Designing a minibinder against an XRE family transcriptional regulator from Actinomyces

Target sequence: MPRLNPDHRTPAHFRTMREALGVSVSDLADALDVNPRSVRDWSTSTTAPAAAWAIIDKRAAWVTATLTATLDELAGQPDPDEVTLSVYATDEQAKRAGLDMTAREHRACVGILALCLMAEGYNVSIDYVPRDIT

Starting binder sequence: MEIRLEEIAGGITVSLSDAEYVRRLINAYAVARFRYPDNVRYLVFLDGRFYIFTAPADGDYSGVRVRVVRRR

All structures and binding outcomes described here were computed rather than measured.

The first design changed the binder by V31Y/R33N. Val31 and Arg33 had paired backbone to backbone with the target's Ser86 and Thr84, and Arg33 had further hydrogen bonding and packing with Thr84. In predicted binding, the pair about matched the starting design, which was kept. Tyr31 reached the target's Thr66, while Asn33 retained only the backbone bond. The surviving strand pairing may explain the tolerance.

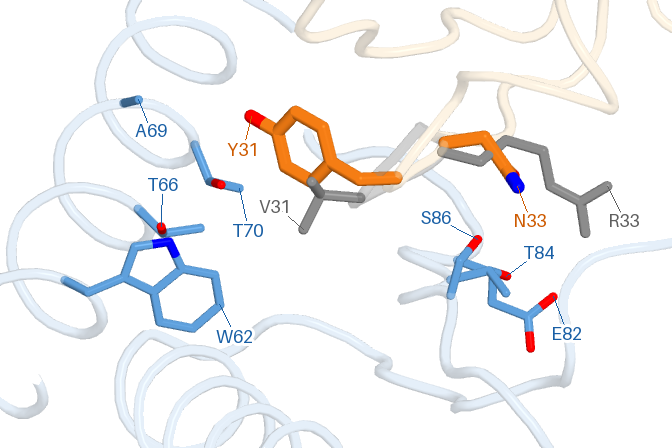
V31Y/R33N near the target's Thr66, Thr84 and Ser86, with old side chains gray, new ones orange and target residues blue. Only one of the repeated predictions is pictured each time, with dashes for its possible hydrogen bonds; only those that persist from model to model count as bonds in the text.

R41Y/I52N replaced two binder residues at the target's Glu73: Arg41 had formed a salt bridge with it, and Ile52 had leaned against it. The mutant was predicted to be affinity-neutral and was set aside. Tyr41 only grazed the target's Gln77, but Asn52 hydrogen-bonded to Glu73, perhaps offsetting the lost bridge.

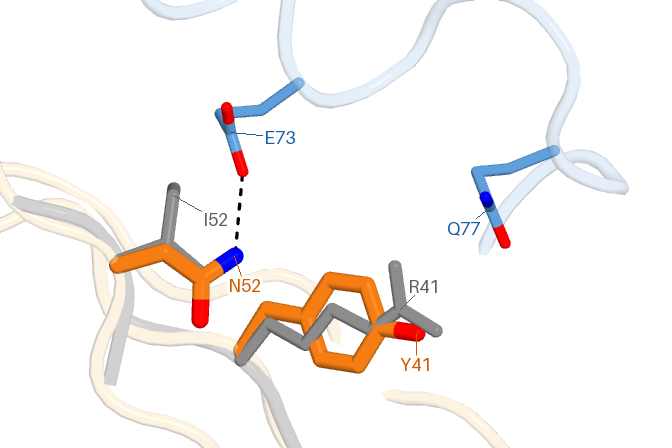
R41Y/I52N with the target's Glu73 and Gln77.

A30V/L43I altered the binder's loop residue Ala30, whose backbone bonded to the target's Ser86, and strand residue Leu43, which rested on the target's Ala69 and Thr70. What it produced was weaker predicted binding, and it was dropped. The binder could not be placed reliably, so contacts could not show which mutation was responsible.

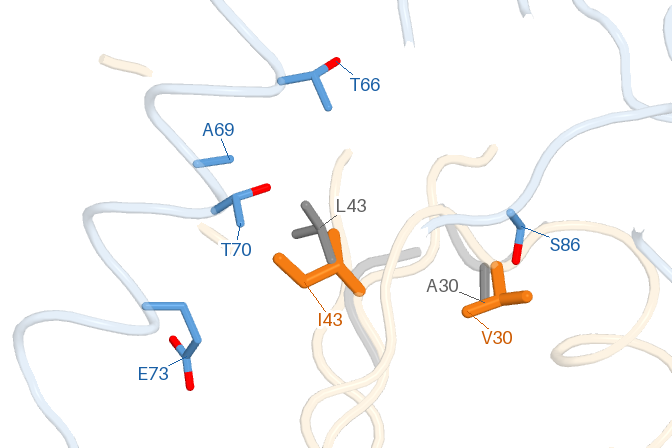
A30V/L43I near the target's Ala69, Thr70 and Ser86.

V31Q/R33H/F34M changed the binder's two strand-pairing residues along with Phe34, which had nestled among the target's Thr70, Glu73, Leu74, Pro80 and Val83. The set was predicted to underperform the best design so far and was discarded. No dependable complex emerged. Added polarity at 31 or loss of the ring at 34 could have contributed.

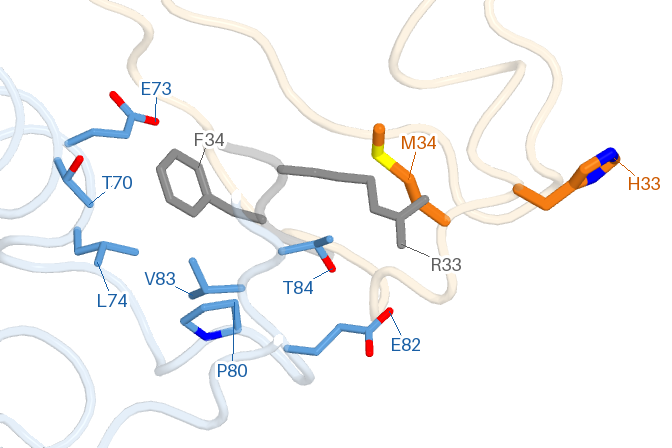
R33H/F34M laid onto the earlier design's pose, near the target's Leu74, Val83 and Thr84.

In N27K/F50Y, the binder's helical Asn27 had touched the target's Ile133, and its Phe50 had covered Ala65, Thr66 and Ala69 on a target helix. The prediction classed this mutant as affinity-neutral, and it was not kept. Lys27 brushed the target's Val129 and Pro130. Tyr50 preserved the ring's packing and added hydrogen bonding to Thr66, which may only have repaid the cost of taking a hydroxyl out of water.

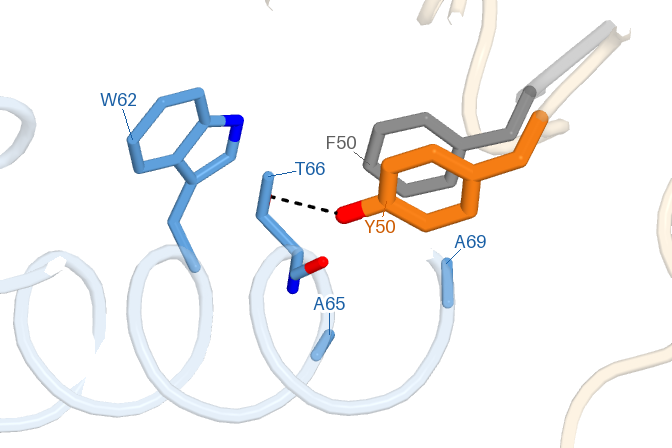
F50Y against the target's Trp62, Ala65, Thr66 and Ala69.

Y36E/L43T/F50N put polar side chains where the binder's Tyr36 had met the target's Pro80 and where Leu43 and Phe50 had covered the target helix. The result was weaker predicted binding, and the design was dropped. Its placement was uncertain. Removing so much nonpolar surface was a plausible cause, though no mutation could be singled out.

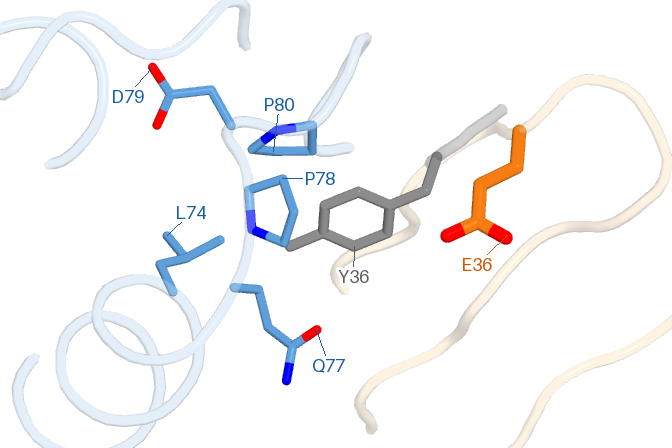
Y36E beside the target's Gln77, Pro78, Asp79 and Pro80.

R33V removed the binder arginine that lay against the target's Thr84. Its predicted binding about equalled that of the best design so far, which stayed in place. Val33 held the backbone pairing, and the binder's Arg35 picked up a hydrogen bond to Thr84. As with asparagine earlier, the backbone seemed to matter more than the side chain here.

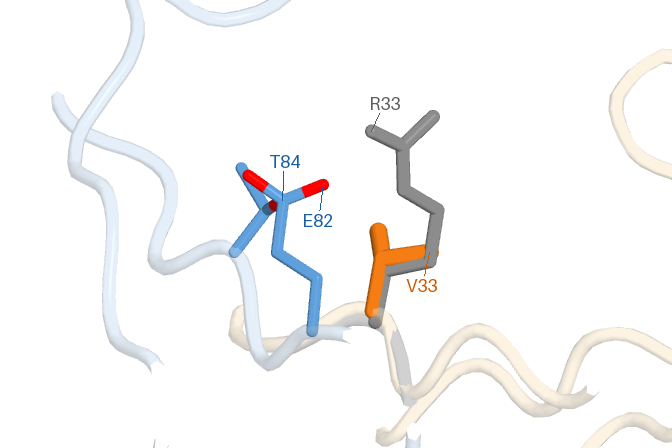
R33V with the target's Glu82 and Thr84.

R70Q changed a binder loop arginine that had no consistent contact with the target. It was computed to be affinity-neutral and was left behind. Gln70 also stayed off the interface, the likely reason it mattered little.

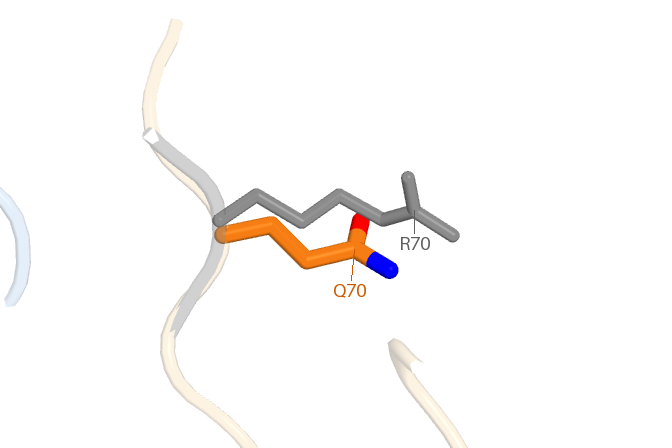
R70Q, with no target residue close enough to be drawn.

F45Y/A57P changed the binder's Phe45, a strand residue lying against the target's Trp62, and Ala57, in a loop clear of the target. What the pair produced was tighter predicted binding, and it became the best design so far. Tyr45 still met Trp62 and Pro57 made no lasting contact, so the contacts did not explain the gain. Proline might have stiffened the loop, or tyrosine might have suited a partly exposed site.

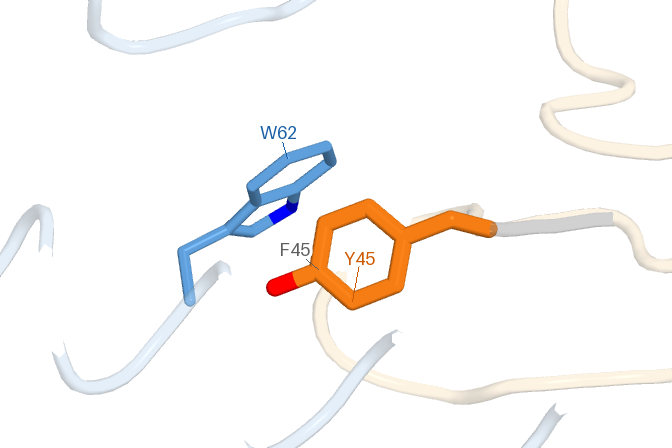
F45Y next to the target's Trp62.

F34L shrank the binder side chain that sat among the target's Thr70, Glu73, Leu74, Pro80 and Val83. It roughly matched the best design so far in predicted binding and was not adopted. Leu34 gave up Thr70 and Pro80 but held Glu73, Leu74 and Val83, suggesting that nonpolar contact with these was sufficient.

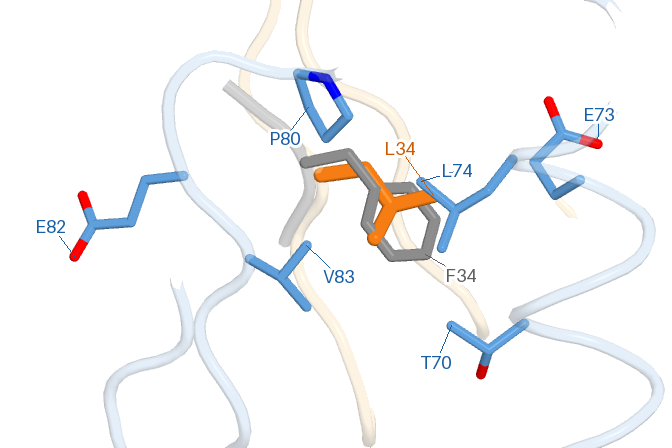
F34L among the target's Thr70, Glu73, Leu74, Pro80 and Val83.

F50Q exchanged the binder ring over the target's Ala65, Thr66 and Ala69 for an amide. The mutation was predicted to be affinity-reducing and was rejected. Gln50 merely skimmed those residues. Alanines leave a flat, nonpolar patch on a helix, which phenylalanine or tyrosine probably covered better than a flexible polar chain.

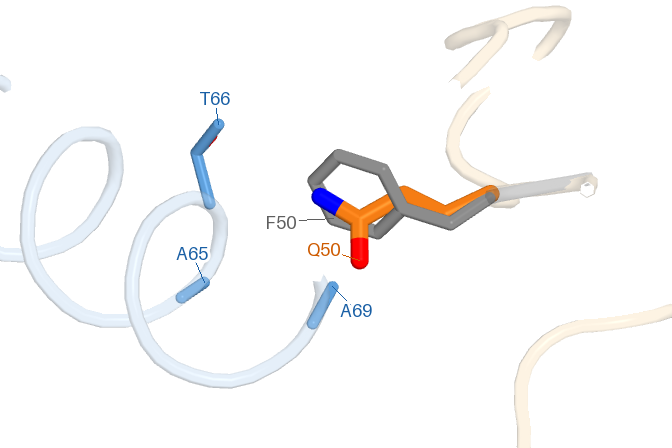
F50Q facing the target's Ala65, Thr66 and Ala69.

V31D placed an acid at the binder position whose backbone paired with the target's Ser86. What followed was far weaker predicted binding, so valine stayed. No reliable bound arrangement was found. Aspartate favors strands poorly, and partly burying its charge would be costly; either could explain why it fared worse than the earlier tyrosine.

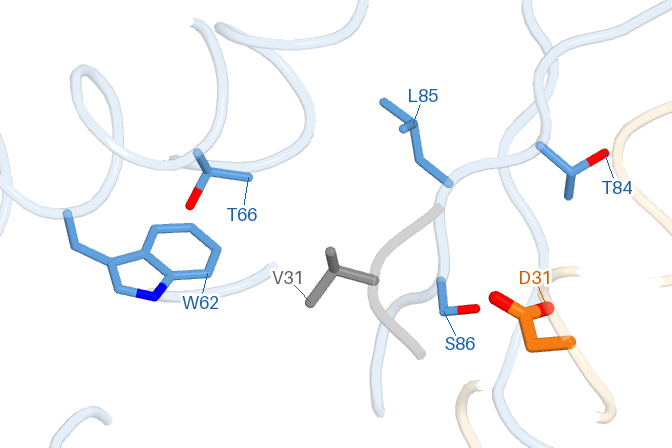
V31D laid onto the earlier design's pose, near the target's Trp62, Leu85 and Ser86.

A28R lengthened a binder helix residue that had only made a backbone hydrogen bond to the target's Tyr88. It was predicted to outperform the best design so far and was carried forward with F45Y/A57P. Arg28 kept that bond, lay along the target's Arg96 and Ala97, and formed a salt bridge with the target's Asp132. These contacts apparently outweighed the nearby like charge of Arg96.

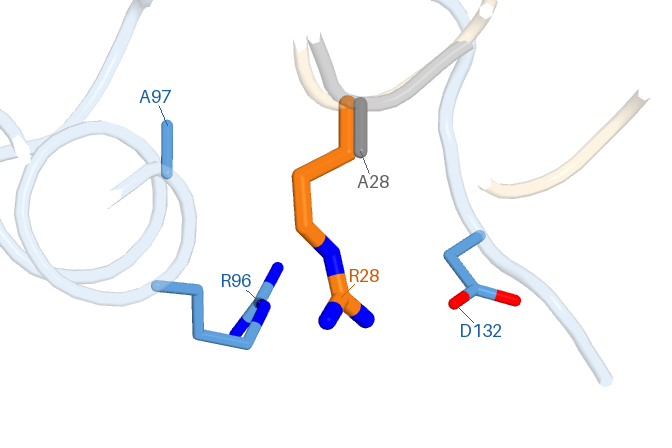
A28R with the target's Arg96, Ala97 and Asp132.

L43K/R71L changed the binder's Leu43, seated on the target's Ala69 and Thr70, and Arg71, a loop residue without a regular partner. The mutant was classed as strongly affinity-reducing in the prediction and was discarded. It had no trustworthy placement. A charge forced into a nonpolar contact at 43 was the likelier cause, although it was not tested alone.

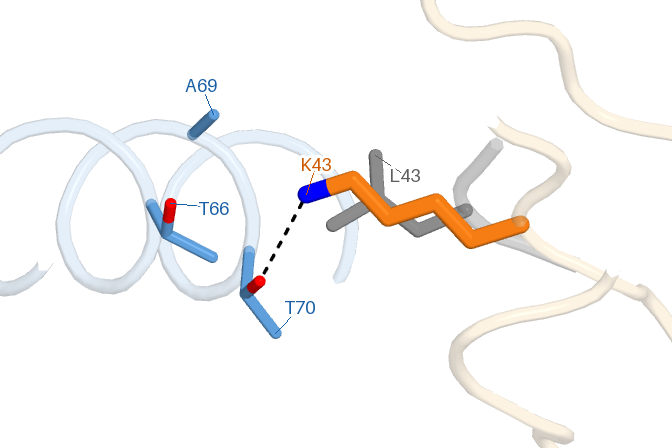
L43K near the target's Thr66, Ala69 and Thr70.

F34W/T54V/R71L enlarged the binder's Phe34, then touching the target's Thr70, Glu73, Leu74 and Val83, and replaced Thr54 and Arg71, neither steadily in contact. What it produced was tighter predicted binding, and all three mutations were kept. Trp34 met the target's Glu73, Leu74, Pro80 and Val83, Leu71 settled on its Ala65 and Ala69, and Val54 stayed clear. The binder's Tyr36 gained a hydrogen bond to the target's Pro78 backbone, while Arg35 lost its backbone pairing. Broader nonpolar coverage may have helped, but the credit could not be divided. The presence of R71L here also pointed to Lys43 as the previous design's problem.

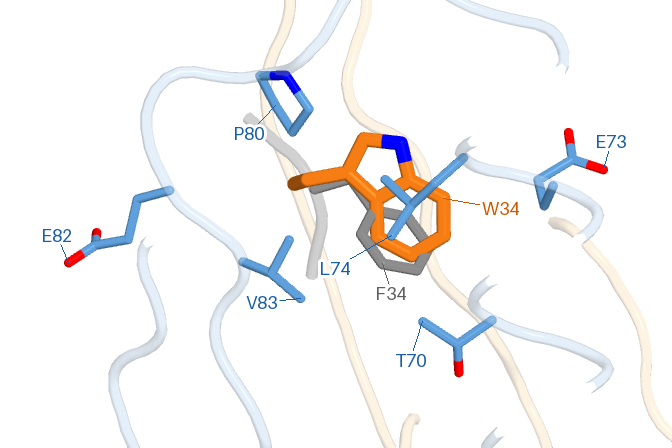
F34W among the target's Glu73, Leu74, Pro80 and Val83.

R28A/V31I/A32I removed the binder arginine lying on the target's Arg96 and Ala97. It also enlarged Val31, which by then touched the target's Trp62, and Ala32, which scarcely reached the target strand. The set fell far short of the best design so far in predicted binding and was dropped. Ala28 kept only its backbone bond, Ile31 shifted to the target's Thr66, and Ile32 met its Thr70 and Leu85. The binder's Ala30 lost its bond to Ser86, and Leu43 lost Thr70. Undoing A28R probably cost something, and crowding along the strand may have added to it.

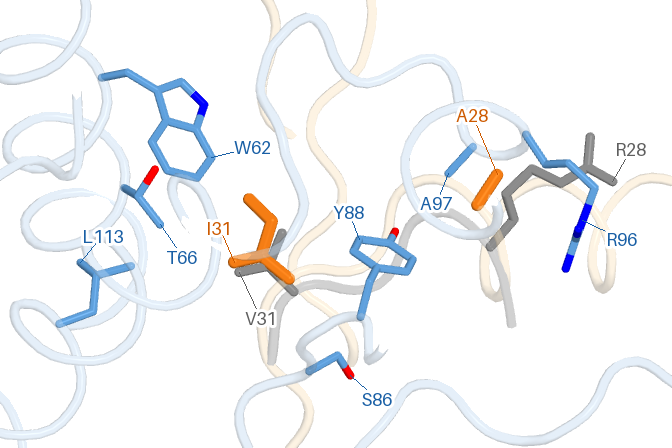
R28A/V31I near the target's Trp62, Thr66, Arg96 and Ala97.

N39R lengthened a binder strand residue that had no persistent target contact. It was modelled as affinity-neutral and was not retained. Arg39 hydrogen-bonded to Gln77 in a target loop, where competition from water may have left little net benefit.

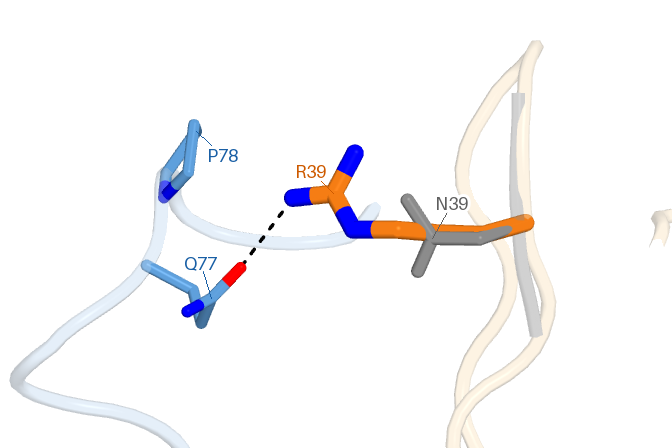
N39R beside the target's Gln77 and Pro78.

N27W/V31W/Y36V changed three binder residues: Asn27 had touched the target's Pro130, Val31 its Trp62 and Ser86, and Tyr36 its Gln77, Pro78 and Pro80. The combination gave far weaker predicted binding and was rejected. Trp27 made only glancing contact, Trp31 reached the target's Thr66, Val110 and Leu113, and Val36 lacked the hydrogen bond to Pro78. The binder's Arg28 also lost Ala97. The missing bond or tryptophan's bulk may have hurt, though tyrosine had been tolerated at 31.

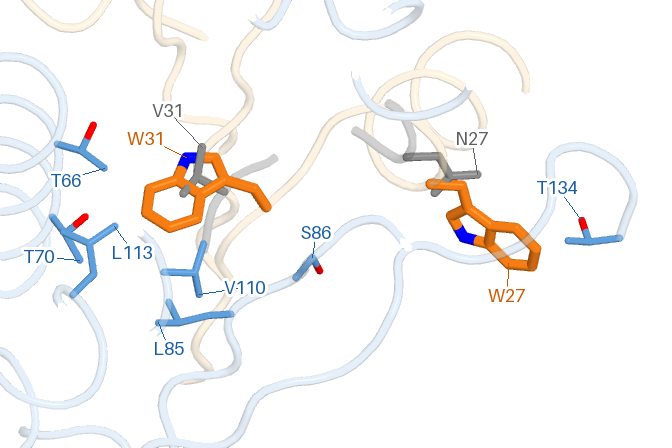
N27W/V31W near the target's Thr66, Val110, Leu113 and Thr134.

N27D put a charge on the binder residue resting against the target's Pro130. It was predicted to bind about as well as the best design so far and was not adopted. Asp27 kept the same contact, probably because it closely resembles asparagine in shape.

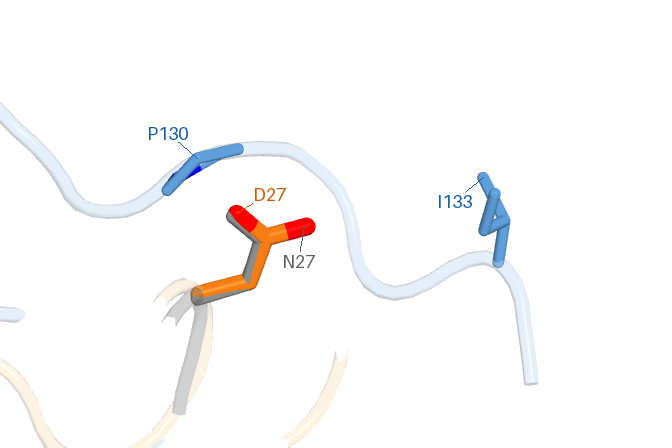
N27D with the target's Pro130 and Ile133.

The best design overall carried A28R/F34W/F45Y/T54V/A57P/R71L. Its predicted binding was far better than the starting design's, and its interface was modelled with confidence.

Final binder sequence: MEIRLEEIAGGITVSLSDAEYVRRLINRYAVARWRYPDNVRYLVYLDGRFYIFVAPPDGDYSGVRVRVVRLR

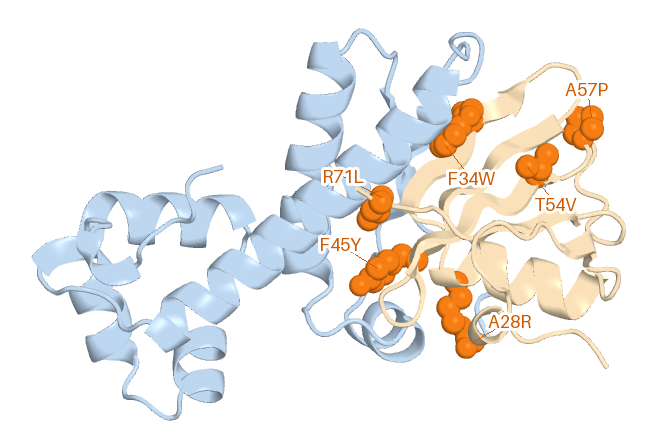
The whole final complex, with the target pale blue, the binder pale orange and side chains that differ from the start as orange spheres.

The predictions favored a binder that paired a strand with the target's Thr84 and Ser86 and covered the neighboring helix with nonpolar side chains. On that binder strand, valine suited position 31, while 33 accepted several side chains. Position 34 suited a large hydrophobic residue against the target's Leu74 and Val83, and Tyr36 offered a ring and a hydrogen bond to the adjoining target loop. Over the helix, the favored binder residues were aromatics at 45 and 50 and leucines at 43 and 71, with Arg41 and Arg67 bridging to the target's Glu73. Arginine at binder position 28, reaching the target's Arg96 and Ala97, was the only gain traced to a single mutation.

The predictions disfavored aspartate at binder position 31 and glutamine in place of the ring at 50. Every design that replaced Leu43 also fared worse, though always alongside other mutations. Extra hydrogen bonds from binder positions 39, 50 or 52 brought no evident gain, so the predictions gave priority to preserving the central strand pairing and the nonpolar cover beside it.